Variants of a nanobody against ribosomal protein uL23

The starting design is a nanobody (VHH) that sits against large ribosomal subunit protein uL23 using all three CDRs and part of its framework. All structures and outcomes described here are computed from predicted models of the interface, and none is measured.

Target sequence: MDPYDIILHPYVTEKTMRMIEENNALQFVVRMDANKKMIKEAVEKIFNVKVEKVNTRITKKGKIAVVKLTPEYKAEDIGMRIGIF

Starting design: EVQLLESGGGLVQPGGSLRLSCAASGFTFSSHDMYWVRQAPGKGPEWVSTIYKGSGSTYYADSVKGRFTISRDNSKNTLYLQMNSLRAEDTAVYYCAKFEKDRTRVMFLYRGQGTLVTVSS

Folding the sequences together gives this model.
């Protein structure tokens, strides 16, 4: 599966924006058929980062992935590259 | 072609109100989550508010919560931001936005040209 088709868009709320700064993590809406390994590899390839942990949950909005980066990478830098701040 | 055209900015005194509008075209507006972001002079962009499609759940940055209200009219392809109790720190260019993917399929926040809001005595 193409990594650029796995990650659909960021999930942007006041809590997820705080998570970028406070937890070094972003949340994404992802394809329903994507697993944690696929999501980790996609984020690492798309953004040239290392991912420490992926958690997923199913919501009415779709499948949401919480993606925590390793300490040498800042989730804030991804946010700026995407344009959310 | 996707177009977002913001309007309604201007000069307003502290404590005043403004209502921003964003005319959308070139995509199925009702199928997209919509955003407001702003950029103050000499600063980076700041997320302001989100409105999701469907149920229309809304979210606000802590700096504007309780003062700003995002809304949409899907029949008019228009996004709104009602801004009340304006403060000097709200001075910025305000952008209507949606997520897109470029030719490399990297996602980014596509923004219109923006509308200037100046809050000053």
């Amino acid at each position: 599966m193409d990594p650029y088709d796995i990650i659909l868009h960021p999930y942007v709320t006041e809590k997820t924006m705080r998570m970028i700064e406070e937890n070094n993590a972003l949340q994404f809406v992802v394809r329903m058929d994507a697993n944690k390994k696929m999501i980790k590899e996609a984020v690492e390839k798309i953004f040239n980062v290392k991912v420490e942990k992926v958690n997923t949950r199913i919501t009415k909005k779709g499948k949401i992935a919480v993606v925590k980066l390793t300490p040498e990478y800042k989730a804030e830098d991804i946010g700026m590259r995407i344009g959310i701040f | 072609e996707v177009q977002l055209l913001e309007s309604g900015g201007g000069l307003v005194q502290p404590g005043g109100s403004l209502r921003l509008s964003c005319a959308a075209s070139g995509f199925t507006f009702s199928s997209h989550d919509m955003y407001w972001v702003r950029q103050a002079p000499g600063k980076g962009p700041e997320w302001v508010s989100t409105i999701y499609k469907g149920s229309g759940s809304t979210y606000y940055a802590d700096s504007v919560k309780g003062r700003f209200t995002i809304s949409r009219d899907n029949s008019k392809n228009t996004l709104y931001l009602q801004m009340n109790s304006l403060r000097a720190e709200d001075t910025a260019v305000y952008y209507c936005a949606k997520f897109e993917k470029d030719r490399t399929r990297v996602m980014f926040l596509y923004r219109g040209q923006g509308t200037l809001v100046t809050v000053s005595s």

Residues are numbered sequentially along each chain, not by an antibody scheme. The target's loop residue Val12 lies at the heart of the site: binder residues Tyr35, Trp47 and Phe99 pack against it, while Thr50 and Tyr52 hydrogen-bond to its backbone. CDR3 covers the target's N-terminal stretch and reaches Ile82 to Ile84 near its C-terminus. In the framework, Pro45 rests on target Phe85, and Asp62 and Lys65 form salt bridges with target Arg18 and Glu14, respectively. All edits are to the binder.

Trial 1. Y52F and R105K are made together. Tyr52 in CDR2 lies against target Tyr11 and Lys61 and bonds to the Val12 backbone, while Arg105 in CDR3 pairs with target Asp2 and rests on Tyr4. The variant is a better predicted binder, and both edits are carried forward. Phe52 keeps the ring packing without the hydrogen bond, and Lys105 keeps the arginine's contacts while adding a salt bridge to target Asp5. The hydroxyl appears dispensable, but either edit could account for the gain.

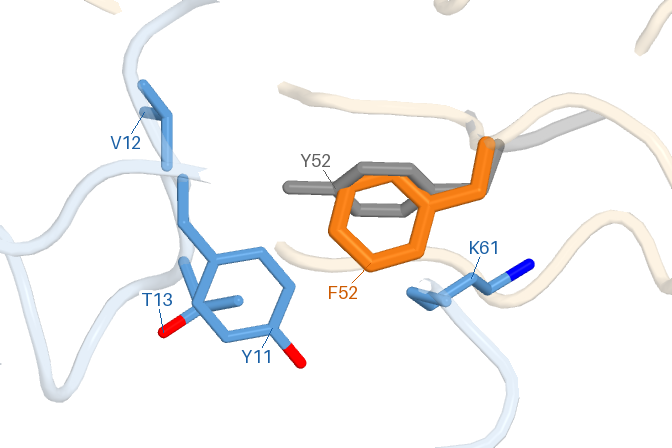
Y52F beside target Tyr11, Val12, Thr13 and Lys61, with the old side chain in gray, the new one in orange and target residues in blue. Each close-up shows one of several predicted models, with close polar atoms joined by dashes; the text counts only contacts that most of the models share.

Trial 2. T104M and K105L change neighbors in CDR3. Thr104 only grazes target Tyr4, whereas Lys105 packs against it and pairs with Asp2 and Asp5. The result is a poorer predicted binder than the best design so far. Met104 remains peripheral, and Leu105 keeps the Tyr4 contact but cannot form salt bridges. Binder Phe99 also loses target His9, although the binder's Tyr60 backbone gains a hydrogen bond to Glu14. Two hydrophobic replacements may suit this acidic edge poorly.

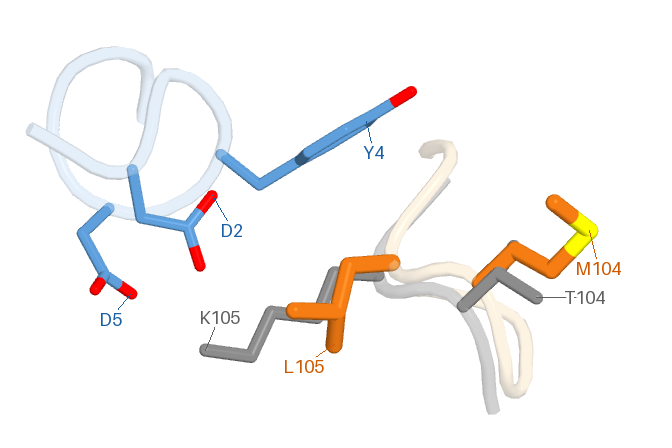
K105L and T104M with target Asp2, Tyr4 and Asp5.

Trial 3. F99H is combined with T104W. Phe99 in CDR3 nestles among target His9, Pro10, Val12, Ile82 and Ile84, while Thr104 lies at the fringe near Tyr4. This pair gives a far poorer predicted binder, for which no reliable pose emerges. A polar imidazole plausibly fits the largely hydrophobic patch badly, though the bulky tryptophan may contribute.

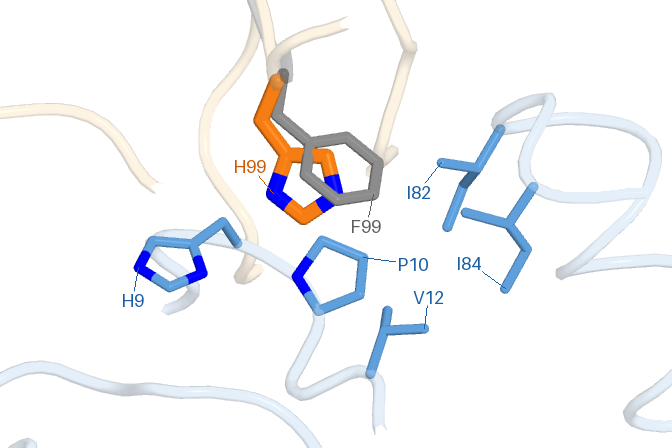
F99H laid onto the earlier design's pose, among target His9, Pro10, Val12, Ile82 and Ile84.

Trial 4. The edits are Y35F in CDR1 and L109N in CDR3. Tyr35 contacts target Val12, and Leu109 lies on target Gly83 and shares a backbone hydrogen bond with Ile82. Predicted binding is far poorer, and the pose shifts. Phe35 now meets target His9, and Asn109 holds no consistent contact. Binder Phe99 leaves Val12 and Ile82, and new CDR3 contacts with target Leu8 and Asp2 do not compensate. Disturbed central packing is a likely cause, but it cannot be assigned to one edit.

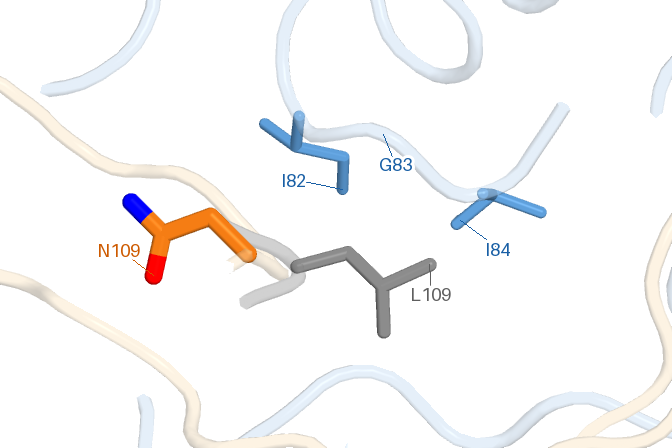
L109N with target Ile82, Gly83 and Ile84.

Trial 5. S55T alters a CDR2 serine that has no lasting contact with the target. The variant is neither a better nor a poorer predicted binder, and the edit is not kept. Thr55 is equally uninvolved, so its extra methyl group probably has nothing to act on.

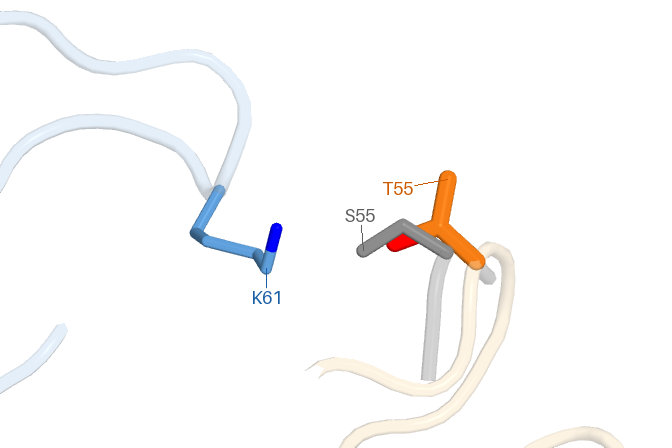
S55T with target Lys61.

Trial 6. Y35F is now paired with K101R. Tyr35 packs against target Val12, and Lys101 in CDR3 donates hydrogen bonds to the backbone of target Tyr4 and Ile7. A far poorer predicted binder results, and it cannot be placed with confidence. The broad guanidinium group may not fit where lysine's compact amine does. However, Y35F is shared with trial 4, so the missing hydroxyl is also a suspect.

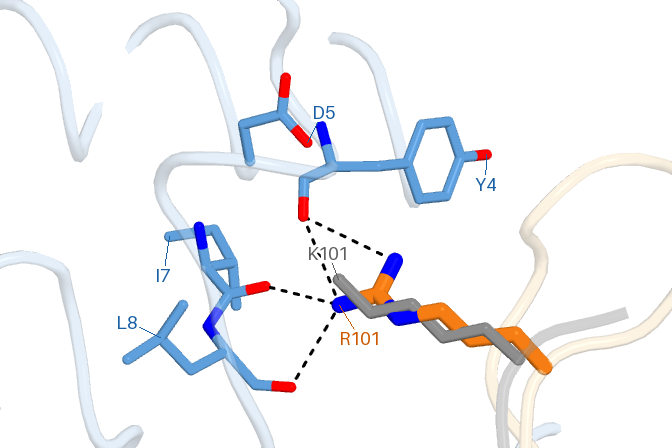
K101R with target Tyr4, Asp5, Ile7 and Leu8.

Trial 7. K105I alone replaces the lysine that pairs with target Asp2 and Asp5 and leans on Tyr4. This makes the design a poorer predicted binder. Ile105 has no stable contact, and CDR3 readjusts: Val106 meets target Tyr4 and Ile46, Leu109 reaches Ile84, and Met107 loses Ile82. Together with trial 2, this suggests that an aliphatic side chain at 105 is a poor match for the nearby acidic surface.

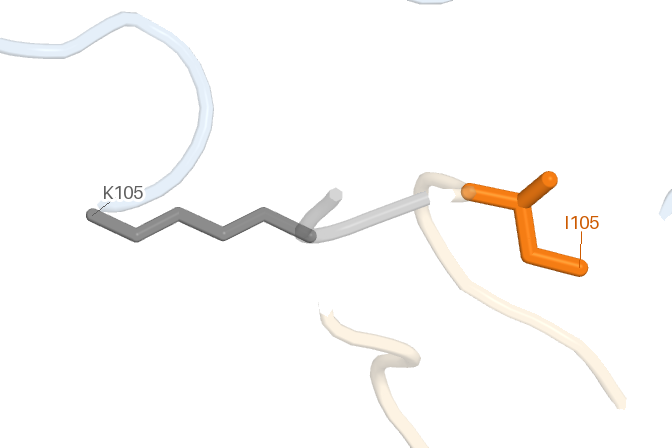
K105I with the old binder laid onto the new pose and no target residue near enough to draw.

Trial 8. F99L changes only the ring that contacts target His9, Pro10, Val12, Ile82 and Ile84. Compared with the best design so far, the variant is a far poorer predicted binder, and its position on the target is uncertain. Because leucine is also nonpolar, hydrophobicity alone seems insufficient. The size and flat face of phenylalanine are probably needed to span these two segments of the target.

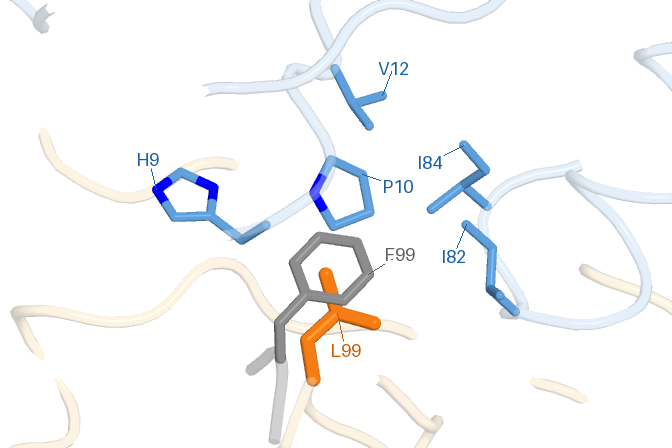
F99L among target His9, Pro10, Val12, Ile82 and Ile84.

Trial 9. F52N accompanies V106P. Phe52 lies against target Tyr11 and Lys61, and Val106 in CDR3 just brushes Tyr4. Predicted binding is about the same, and neither edit is retained. Asn52 keeps only Lys61, while Pro106 packs against target Tyr4 and Ile46 and binder Met107 gains Phe28. Binder Lys105 loses both salt bridges and its Tyr4 contact. The gains may offset the losses, or the lost contacts may matter little.

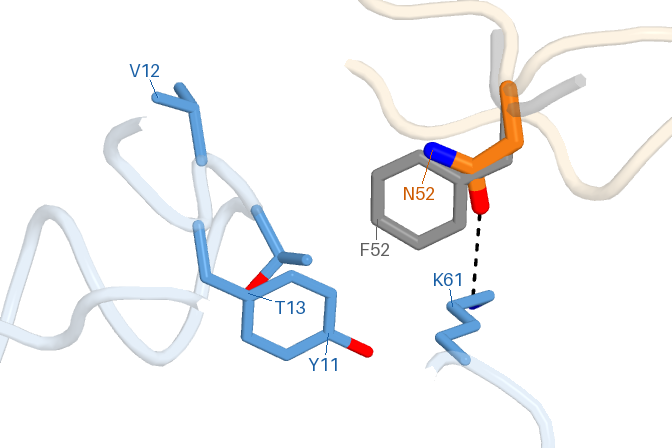
F52N with target Tyr11, Val12, Thr13 and Lys61.

Trial 10. T50K replaces the CDR2 threonine that hydrogen-bonds to the backbone of target Val12. The design becomes a far poorer predicted binder, with no dependable pose. A long, charged side chain probably cannot be accommodated where a short hydroxyl-bearing one meets the target's main chain.

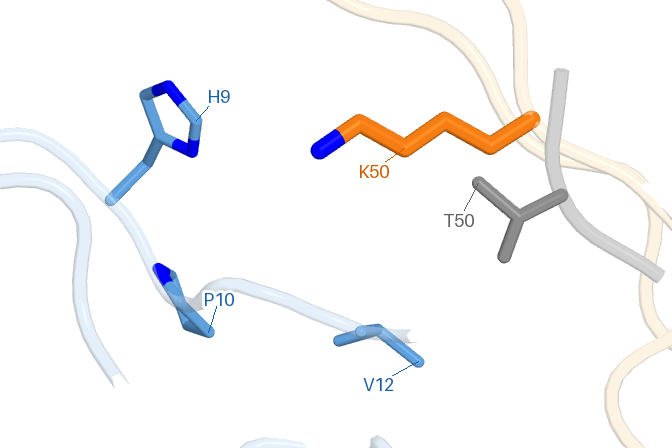
T50K with target His9, Pro10 and Val12.

Trial 11. K101W and K105N exchange two CDR3 lysines. Lys101 bonds to the backbone of target Tyr4 and Ile7, and Lys105 contacts Asp2, Asp5 and Tyr4. The outcome is a poorer predicted binder. Both new residues rest on Tyr4, and Trp101 also reaches target Ile46, but the lysines' polar bonds are gone. Binder Phe99 and Met107 also lose His9 and Ile7, respectively. Added packing apparently does not make up for these losses, although the two edits are not separated.

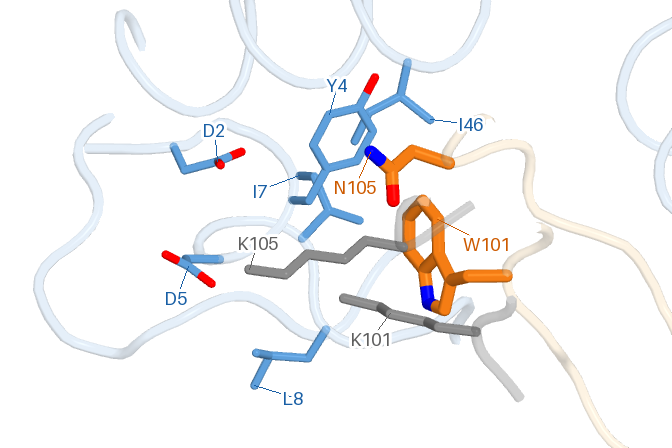
K101W and K105N with target Asp2, Tyr4, Asp5, Ile7, Leu8 and Ile46.

Trial 12. D33Q in CDR1 is made with Y59N in CDR2. Asp33 has only a marginal contact with target His9, while Tyr59 covers Thr13 and Glu14. This variant is a far poorer predicted binder and settles into no trustworthy pose. Loss of the tyrosine's broad packing surface is a plausible reason, but so is removal of the charge at 33.

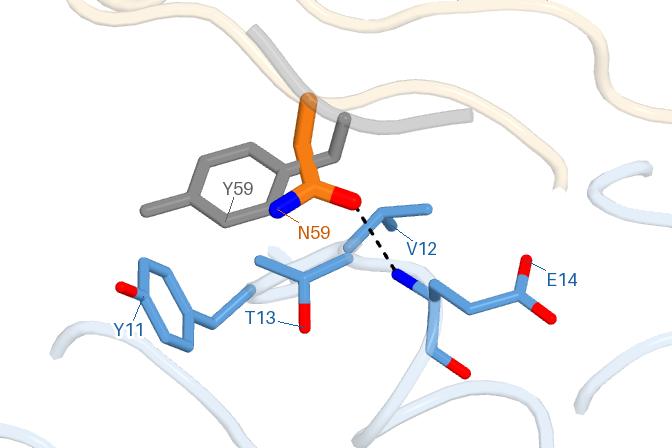
Y59N with target Tyr11, Val12, Thr13 and Glu14.

Trial 13. F52Y and F108Y each add a hydroxyl. Phe52 contacts target Tyr11 and Lys61, and Phe108 in CDR3 skims Ile82. Together they yield a poorer predicted binder. Tyr52 regains its hydrogen bond to the target's Val12 backbone, and Tyr108 stays marginal, so the contacts do not explain the decline.

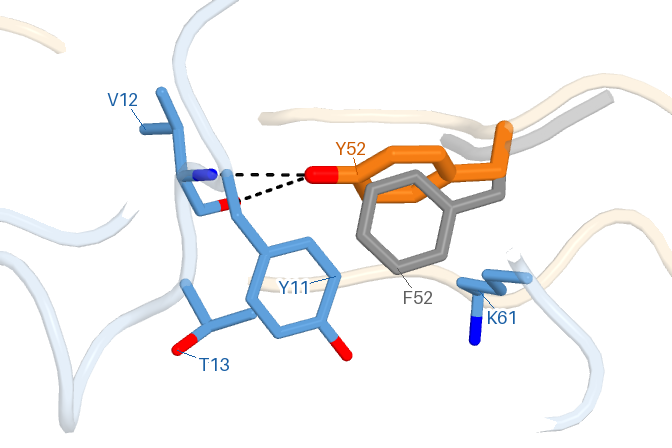
F52Y with target Tyr11, Val12, Thr13 and Lys61.

Trial 14. T104E and V106G alter two CDR3 residues that each touch target Tyr4 only lightly. The variant is a better predicted binder and becomes the best design so far. Glu104 makes no persistent contact and Gly106 remains peripheral, but other residues engage more closely. Binder Lys101 adds packing on Tyr4 and a hydrogen bond to the Leu8 backbone, and binder Trp47 forms a main-chain hydrogen bond with target Ile84. Binder Lys105 gives up Asp2, Asp5 and Tyr4, so those contacts appear optional here. Glycine may let the loop settle more favorably, though Glu104 could also be responsible.

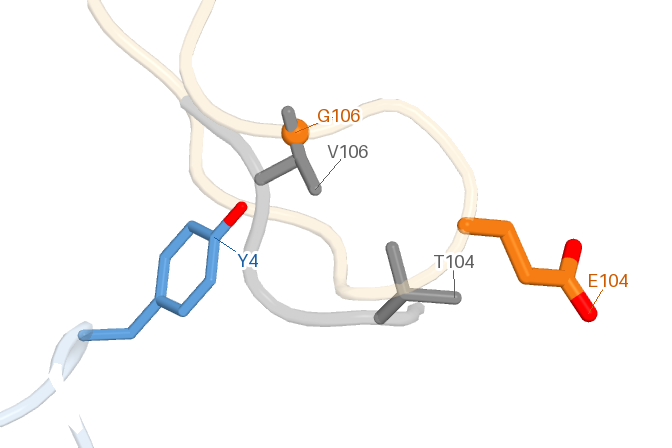
V106G and T104E with target Tyr4.

Trial 15. K53S changes a CDR2 lysine that makes no regular contact with the target. It gives a better predicted binder and is carried forward. Ser53 only just reaches target Lys61, so direct contact explains little. Removing a positive charge near that lysine may relieve repulsion.

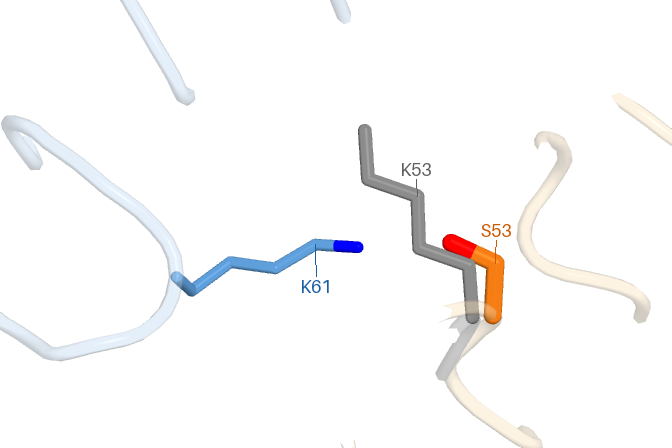
K53S with target Lys61.

Trial 16. T50Y puts an aromatic ring in place of the threonine bonded to the target's Val12 backbone. Predicted binding is far poorer, and the edit is dropped. Tyr50 instead packs against target Thr13 and bonds to the Glu14 backbone. Binder Trp47 loses both of those residues while gaining packing on Ile84, Tyr35 loses Val12, and binder Asp62 comes close to the like-charged Glu14. As with lysine, the larger side chain probably crowds the center of the interface.

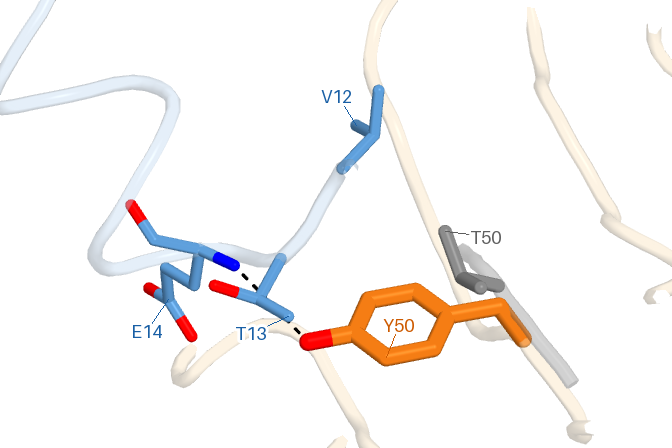
T50Y with target Val12, Thr13 and Glu14.

The best design overall is that of trial 15, carrying Y52F, K53S, T104E, R105K and V106G. It is a far better predicted binder than the start, and its interface is modelled with confidence. Its contacts include salt bridges from binder Asp33 to target Lys61 and from binder Arg103 to target Asp2.

Final design: EVQLLESGGGLVQPGGSLRLSCAASGFTFSSHDMYWVRQAPGKGPEWVSTIFSGSGSTYYADSVKGRFTISRDNSKNTLYLQMNSLRAEDTAVYYCAKFEKDREKGMFLYRGQGTLVTVSS

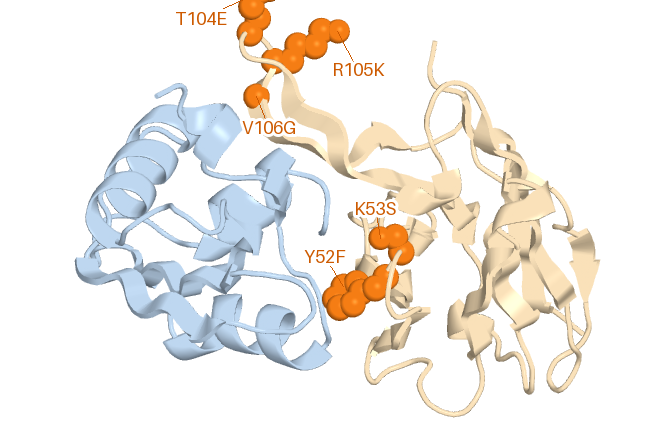
The whole final complex, with the target in pale blue, the binder in pale orange and side chains that differ from the start as orange spheres.

The predictions favor a binder that fits closely around target Val12. The clearest preferences are phenylalanine at binder position 99 and a small hydrogen-bonding threonine at 50. Tyr35, Tyr59, Lys101, Leu109 and Asp33 are also worth keeping, although they are changed only in pairs. Binder Trp47, Pro45 and Met107 supply further packing, and Asp62 and Lys65 complement the charges on a target helix, but none of these is varied.

At the binder's rim, the predictions favor serine over lysine at 53, Phe52 together with Lys105, and Glu104 together with Gly106. They disfavor long or bulky residues at 50, leucine or histidine at 99, aliphatic residues at 105, and combinations that remove the Tyr35 hydroxyl or replace Lys101, which bonds to the target's backbone.